Interviewer: How does a nanobody grip a surface where aromatic rings lie among charged and polar groups? That is the problem at this site on dynein axonemal assembly factor 10 (dnaaf10) from Dictyostelium discoideum.

The target sequence is: MSALGESNNKQNGKEILHNYVTKKLTSQPYSCQWIPTSCSVVTVGKKTSGGISKGDIKIHQLEFDDTSGDPKLNLVYENEFTNPFRCLSFFKQANQLQQQDNRKFITGDFNGQISEWDSDICDIPIWGVKGAHQGSISAIDAYADNLVVCGGKDGTIKVYDTRIKPNSANDNNGNNSSPISTFEQTNKSNCWSICTNDNNIIAGFENGDLNIYNLKTNSIQSTTKLNGGICSIDSNDRSNILNQFLITTNKSFISIASFNNNNNNNIEFKDYDINKEPNQTIWSGIYSPWNKKDNENIFTIAQGDGSVSMYRDDCKLIDKVLVSDLPILSLDYSKDRKGLLCCISLKKQLSILISPC

The starting nanobody is: EVQLVESGGGLVQAGGSLRLFCAASGLTFSSYSMAWLRQAPGKRREWVALISEGGDTDYADSVKDRFTISRDNAKNTVSLQMNSLKPEDTAIYFCATRLQELYPDSRYIFDTWGQGTQVTVSS

Co-folded model of the target and the binder:
Amino acid sequence: MSALGESNNKQNGKEILHNYVTKKLTSQPYSCQWIPTSCSVVTVGKKTSGGISKGDIKIHQLEFDDTSGDPKLNLVYENEFTNPFRCLSFFKQANQLQQQDNRKFITGDFNGQISEWDSDICDIPIWGVKGAHQGSISAIDAYADNLVVCGGKDGTIKVYDTRIKPNSANDNNGNNSSPISTFEQTNKSNCWSICTNDNNIIAGFENGDLNIYNLKTNSIQSTTKLNGGICSIDSNDRSNILNQFLITTNKSFISIASFNNNNNNNIEFKDYDINKEPNQTIWSGIYSPWNKKDNENIFTIAQGDGSVSMYRDDCKLIDKVLVSDLPILSLDYSKDRKGLLCCISLKKQLSILISPC
Amino acid sequence: EVQLVESGGGLVQAGGSLRLFCAASGLTFSSYSMAWLRQAPGKRREWVALISEGGDTDYADSVKDRFTISRDNAKNTVSLQMNSLKPEDTAIYFCATRLQELYPDSRYIFDTWGQGTQVTVSS
């Protein structure tokens, strides 16, 4: 159920975490996610030609050779756009394994623009905001059908509802839609990571600040400071993102936050060293959607050393694979095929991994 | 269009000093961050030092307090002063530049690289 076809990379009859297929791309991807209800992956990033950098969107479909049965990644769509893309998010759901007919995604670019795309027809964005941020957008997360949260270099967190039409009257700053909420920081630290649902936003910053916002009261709920810049945030439960969440950092460690009844703020952080080399960036970390029990939460991280590693939520290593000799920037679990992951590297590669869980 | 040319490499005894230079052309130099990286035999390319367009510097722990990066915007050069050299500093040293940063980690995101210059530290 998790693997497509039989694999020759088994040990003692068990699947191991391994690289199933890798394709070299003609552009540098910065983010990847599976298209819901499919075996296709969207990558967004930068294509440089003649000294000019443009954004691109590519869609690859995982296919199998009719003769050999070998996997291949077939490019089925690509297009170029004015600004390089930094990040992408499909709309997350409270039940991550629920079949989803809505296959829209949001991009954030290096010029402060967000755009919404239909993955079936990516030629023109169906919604967008120019100047959502001053400077690049480093983090974006989307929830349900319409909620978009973005953060970037200007240190602000902005919340948008895609059902609200862009304002046809131009403001003097070129902003064609207003956010439904804005959260600012006095120190203006770059926002690197966001995890959201309809109740809360968890935002992580370059300076190690971790902020939790309440969307119902439109206010900050708590602040915490970690000893490293916060590279990514993911929750084990999208219906209650504060239940347990994984924080990766640029200082060779992760933090797992969980509820603690003996604490005034009810959230306890436990730090785990992941890499013996100092100042290693753990670019991304995500929970498996397939193991939802509290004592069986499993997550996977992508590291600057080119490795991908799977852990239990007490940080016991399950398995590790070296995918590239350059950093792995982004990874995503399939919600349709158990054990299937995609990831992208700084070596212009898209890889599909097979995992035991 | 953009070209980076390293010079100043060579053989030096342990404890000695060496100064590397990187000459840049084909760019608006003052707008770019500049970096030095190195690659020892059999090892991955390692980040060494960075100097931002505004002059802010950062160093790898292994070279901190021994190496100094500097830039001369009038001459379009960046340099690396290397003091108290150790045999483990032996590597090909590369100059690199970038305009666009990639958060959370831009240490390996560079638009243009030089050809490299060999530094050999004998014991």

Designer: It has to cover greasy surfaces without stranding polar groups, and here it makes contact mainly through its CDR3 loop. The structures and outcomes we discuss are computed predictions, plausible but unmeasured. Numbering runs sequentially along each chain, not by an antibody scheme.

Interviewer: In CDR3, Asp111 forms a salt bridge with the target's Lys46. Does tyrosine in place of Asp111 weaken binding?

Designer: Yes, it is predicted to, and the nanobody no longer settles into a reliable pose. A neutral ring probably cannot replace the charge pairing. The starting design remains the current lead.

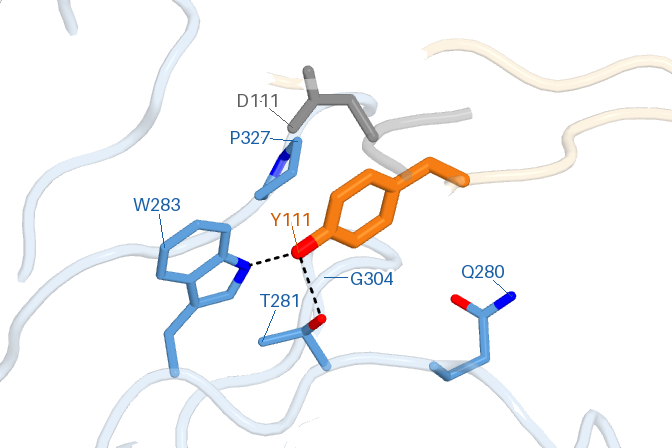
Tyrosine (orange) in place of Asp111 (gray), with the old binder overlaid on the new pose and target residues including Thr281 and Trp283 in blue. Dashes in these pictures mark polar contacts in a single prediction; the discussion ignores those that don't recur across predictions.

Interviewer: The binder's Leu102 rests against target Tyr30, Arg86 and Trp283. Does isoleucine in its place enhance affinity?

Designer: No, predicted affinity is comparable, so leucine stays. Isoleucine keeps those neighbours and adds target Phe110, but extra contact evidently need not bring a gain.

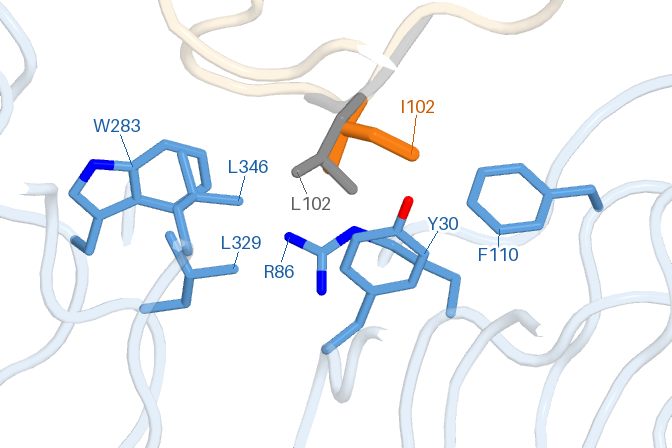
Isoleucine in place of Leu102, among target Tyr30, Arg86, Phe110 and Trp283.

Interviewer: Any binding benefit from valine in place of that same Leu102?

Designer: Yes, a predicted benefit, and this becomes the current lead. Valine touches target Tyr30, Arg86 and Phe110, while the binder's Ile109 now reaches target Trp283. Isoleucine also branches near the backbone and reaches Phe110, so valine's smaller size may be what helps the loop fit.

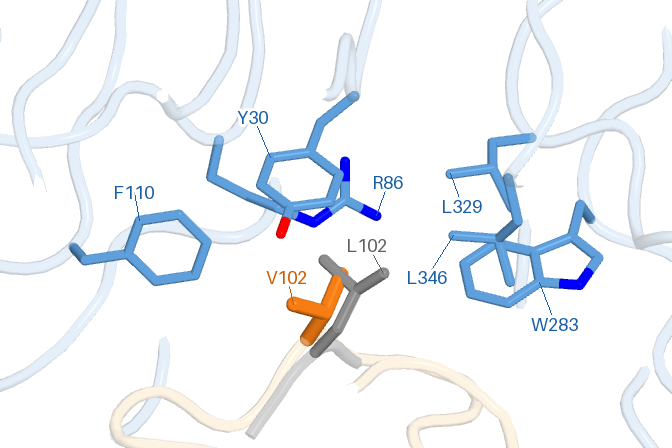
Valine in place of Leu102, among target Tyr30, Arg86, Phe110 and Trp283.

Interviewer: The binder's Ile109 lies against target Trp283 and Leu346, while its Thr112 has no steady partner. Do phenylalanine in place of Ile109 and asparagine in place of Thr112 weaken binding?

Designer: Slightly, in the prediction, so neither is kept. Phenylalanine adds target Tyr30 and Leu329, and asparagine finds no lasting contact. The contacts don't explain the dip, and either edit could be responsible.

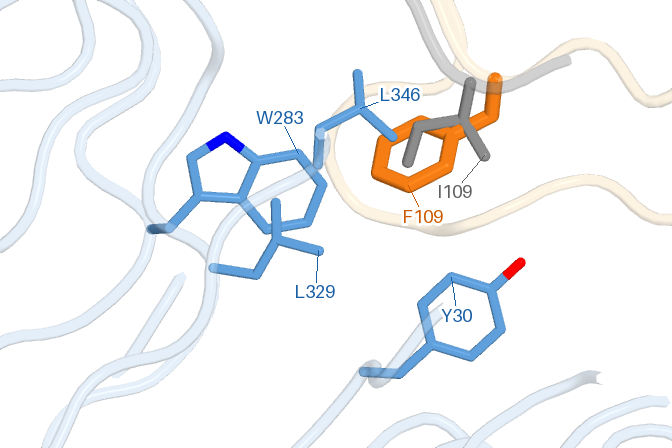
Phenylalanine in place of Ile109, with target Tyr30, Trp283, Leu329 and Leu346.

Interviewer: The binder's Tyr103 touches target Asn190 and Trp192, and its backbone hydrogen-bonds to Arg86. Its neighbour Pro104 nestles against target Trp192, Cys231 and Trp283. Does a design with glutamine in place of Tyr103 and valine in place of Pro104 show enhanced affinity?

Designer: No, predicted affinity is greatly diminished, and no dependable pose emerges. Losing the aromatic ring, proline's backbone constraint or both may undo the fit against the tryptophans.

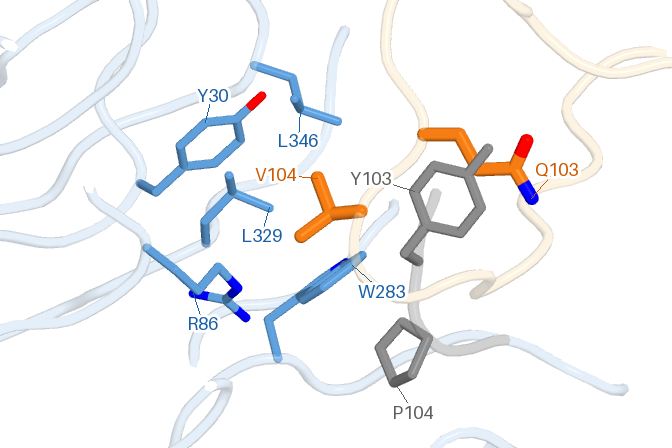
Glutamine and valine in place of Tyr103 and Pro104, old binder overlaid on the new pose, with target Tyr30, Arg86 and Trp283.

Interviewer: Any benefit from serine in place of Asp111, the partner of target Lys46?

Designer: None. It's a severe predicted liability, leaving the binder's placement uncertain. Since small serine and bulky tyrosine both lose, the missing charge is a likelier cause than size.

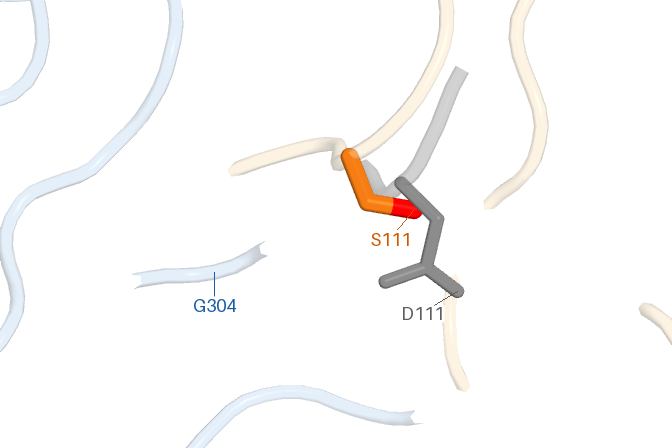
Serine in place of Asp111, old binder overlaid on the new pose, with target Gly304.

Interviewer: What about glutamine in place of that salt-bridging Asp111, with tryptophan in place of the unengaged Thr112? Does that weaken binding?

Designer: Yes, modelled binding falls sharply, with no convincing pose. That fits a need for the negative charge, though tryptophan's effect cannot be separated out.

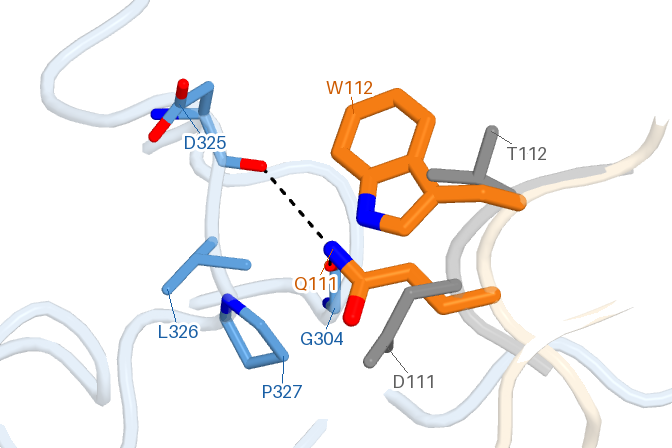
Glutamine and tryptophan in place of Asp111 and Thr112, old binder overlaid on the new pose, with target Gly304, Asp325, Leu326 and Pro327.

Interviewer: The binder's Asp105 hydrogen-bonds to target Thr281 and leans on Trp283. Does asparagine in its place enhance affinity over the current lead?

Designer: No, computed affinity is much diminished, and the pose becomes unreliable. Asparagine has nearly the same shape, but loses the charge and swaps an acceptor oxygen for a donor group. The carboxylate itself seems to matter, although it shows no salt bridge.

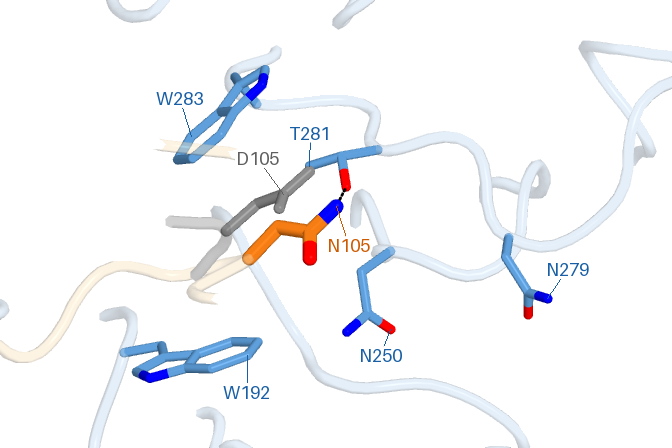
Asparagine in place of Asp105, with target Trp192, Asn279, Thr281 and Trp283.

Interviewer: The binder's Gln100 hydrogen-bonds to target Lys46 and touches Phe110. Any benefit from tyrosines in place of both Gln100 and the partnerless Thr112?

Designer: Yes, a predicted benefit, and both join Val102 in the current lead. Tyr100 lies against target Pro84 and Phe110. Tyr112 meets target Thr48 and Gly51, hydrogen-bonding to the glycine's backbone. One ring plausibly covers a nonpolar patch while the other adds a foothold, but neither can take the credit alone.

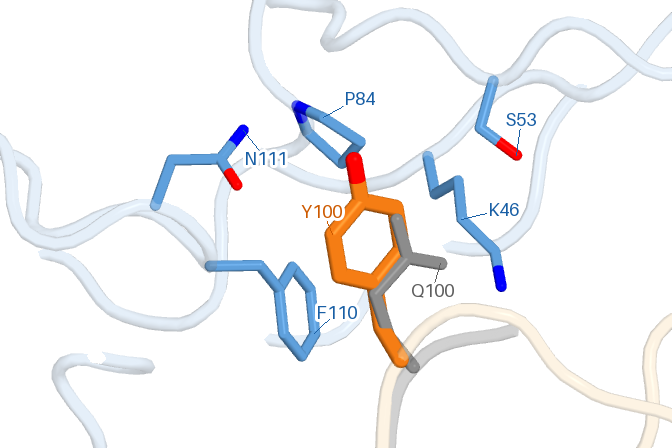
Tyrosine in place of Gln100, with target Lys46, Pro84 and Phe110.

Interviewer: Take glutamine back in place of Tyr100, beside target Pro84 and Phe110, and lysine in place of Asp105, beside target Thr281 and Trp283. Does that weaken binding?

Designer: Yes, the predicted loss is large, and no trustworthy pose remains. Charge reversal at 105 is a reasonable suspect given the asparagine result, though removing the ring may contribute.

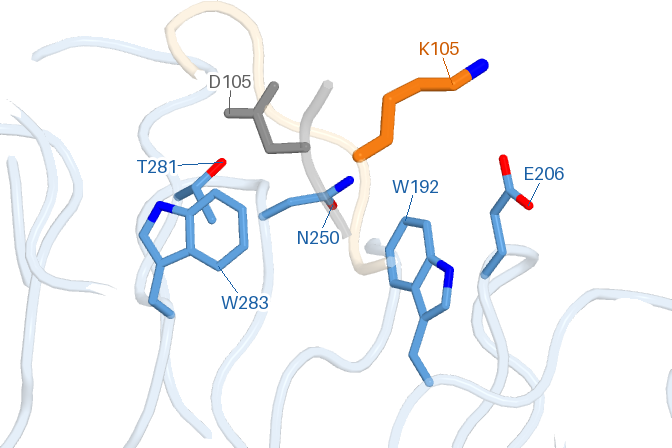
Lysine in place of Asp105, with target Trp192, Glu206, Thr281 and Trp283.

Interviewer: Does isoleucine alone in place of Tyr100, on that same target patch, enhance affinity?

Designer: No, expected affinity is diminished. Isoleucine still touches target Pro84 and Phe110, but binder Val102, which reaches target Trp283 in the current lead, loses that contact, as does Ile109. The framework's Arg44 gains hydrogen bonds to the backbones of target Asp305 and Asp325. Perhaps the flat ring seats the whole loop better.

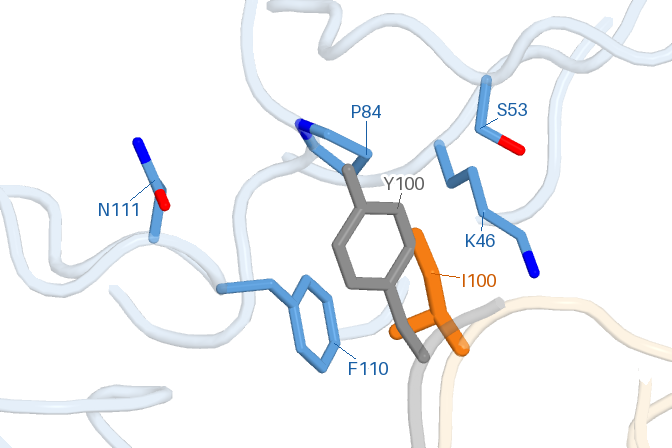
Isoleucine in place of Tyr100, with target Ser53, Pro84 and Phe110.

Interviewer: The binder's Val102 sits among target Tyr30, Arg86, Phe110 and Trp283. Any benefit from alanine in its place, together with glutamine in place of Tyr100 on the adjoining patch?

Designer: None. The pair is a major predicted liability. Gln100 only grazes target Lys153, and Ala102 makes a hydrogen bond from its backbone to target Arg86. The binder's Tyr103 loses its hold on target Arg86 and Trp192. Removing so much nonpolar surface probably lets the loop slip.

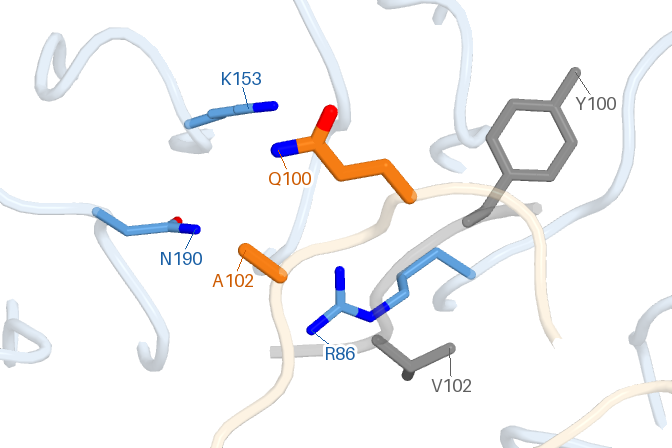
Alanine and glutamine in place of Val102 and Tyr100, old binder overlaid on the new pose, with target Arg86, Lys153 and Asn190.

Interviewer: The binder's Leu99 just brushes target Ser53. Does glutamate in its place weaken binding?

Designer: No, it is predicted to strengthen it, and Glu99 enters the current lead. It hydrogen-bonds to target Ser53 and, through its own backbone, to Lys46, although binder Tyr112 loses touch with target Thr48. A polar side chain probably suits this spot better. The nearby lysine may favor its charge, but no salt bridge appears.

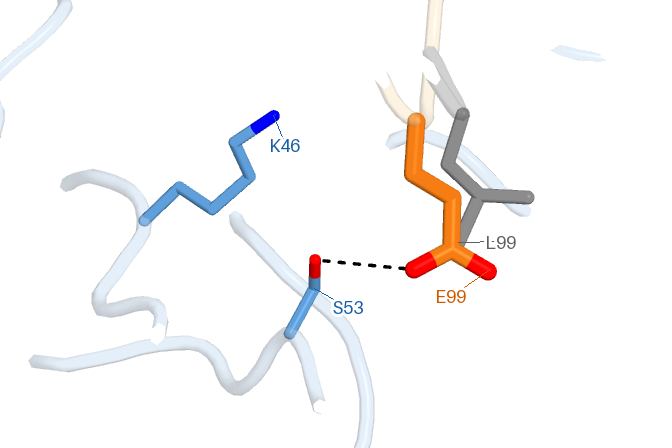
Glutamate in place of Leu99, with target Lys46 and Ser53.

Interviewer: Does leucine in place of Pro104, against target Trp192, Cys231 and Trp283, enhance affinity?

Designer: No, predicted affinity drops steeply, and the binder has no well-defined placement. With this edit made alone, the likely lesson is that proline's compact, rigid ring supplies something a larger greasy side chain cannot.

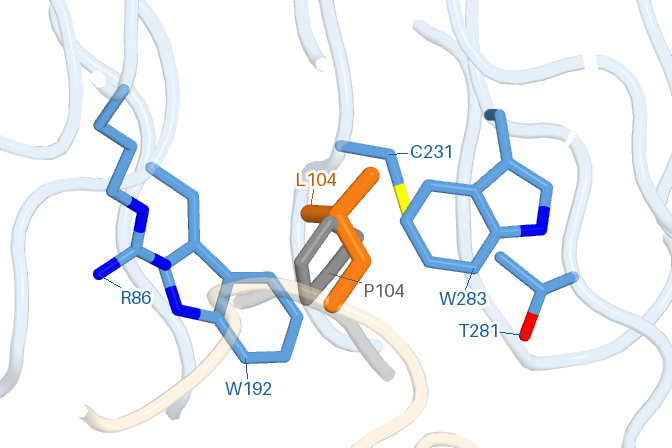
Leucine in place of Pro104, with target Trp192, Cys231 and Trp283.

Interviewer: Which design ranks highest overall?

Designer: The one carrying Glu99, Tyr100, Val102 and Tyr112. It is predicted to bind far better than the start, with a confidently modelled interface.

Its sequence is: EVQLVESGGGLVQAGGSLRLFCAASGLTFSSYSMAWLRQAPGKRREWVALISEGGDTDYADSVKDRFTISRDNAKNTVSLQMNSLKPEDTAIYFCATREYEVYPDSRYIFDYWGQGTQVTVSS

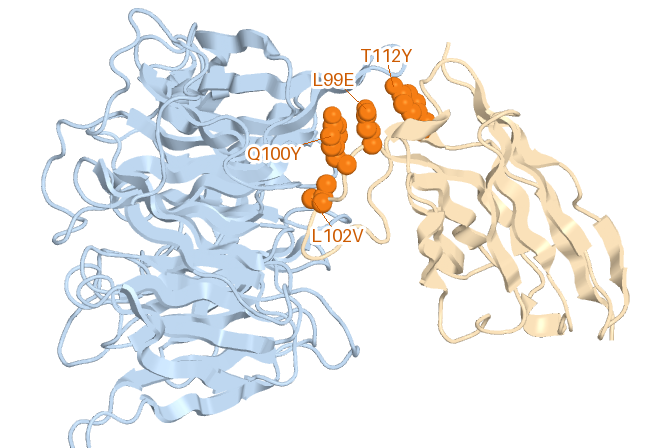
The final complex, with the target pale blue, the binder pale orange and side chains that differ from the start as orange spheres.

Interviewer: So what does this target want from a binder?

Designer: The predictions favor a CDR3 that combines close nonpolar packing with well-placed acids. For packing, they favor tyrosine at 100 against target Pro84 and Phe110, compact valine at 102 beside target Tyr30, and proline at 104 against target Trp192 and Trp283. Binder Tyr103, Ile109 and Tyr112 belong to the preferred arrangement too, though the evidence for them comes only from paired edits.

For polar contacts, they favor glutamate at 99 by target Ser53, aspartate at 105 by target Thr281, and aspartate at 111 opposite target Lys46. They argue against removing either aspartate's charge, replacing the proline or stripping down 100 and 102 together, and against assuming that a bigger side chain with more contacts will do better.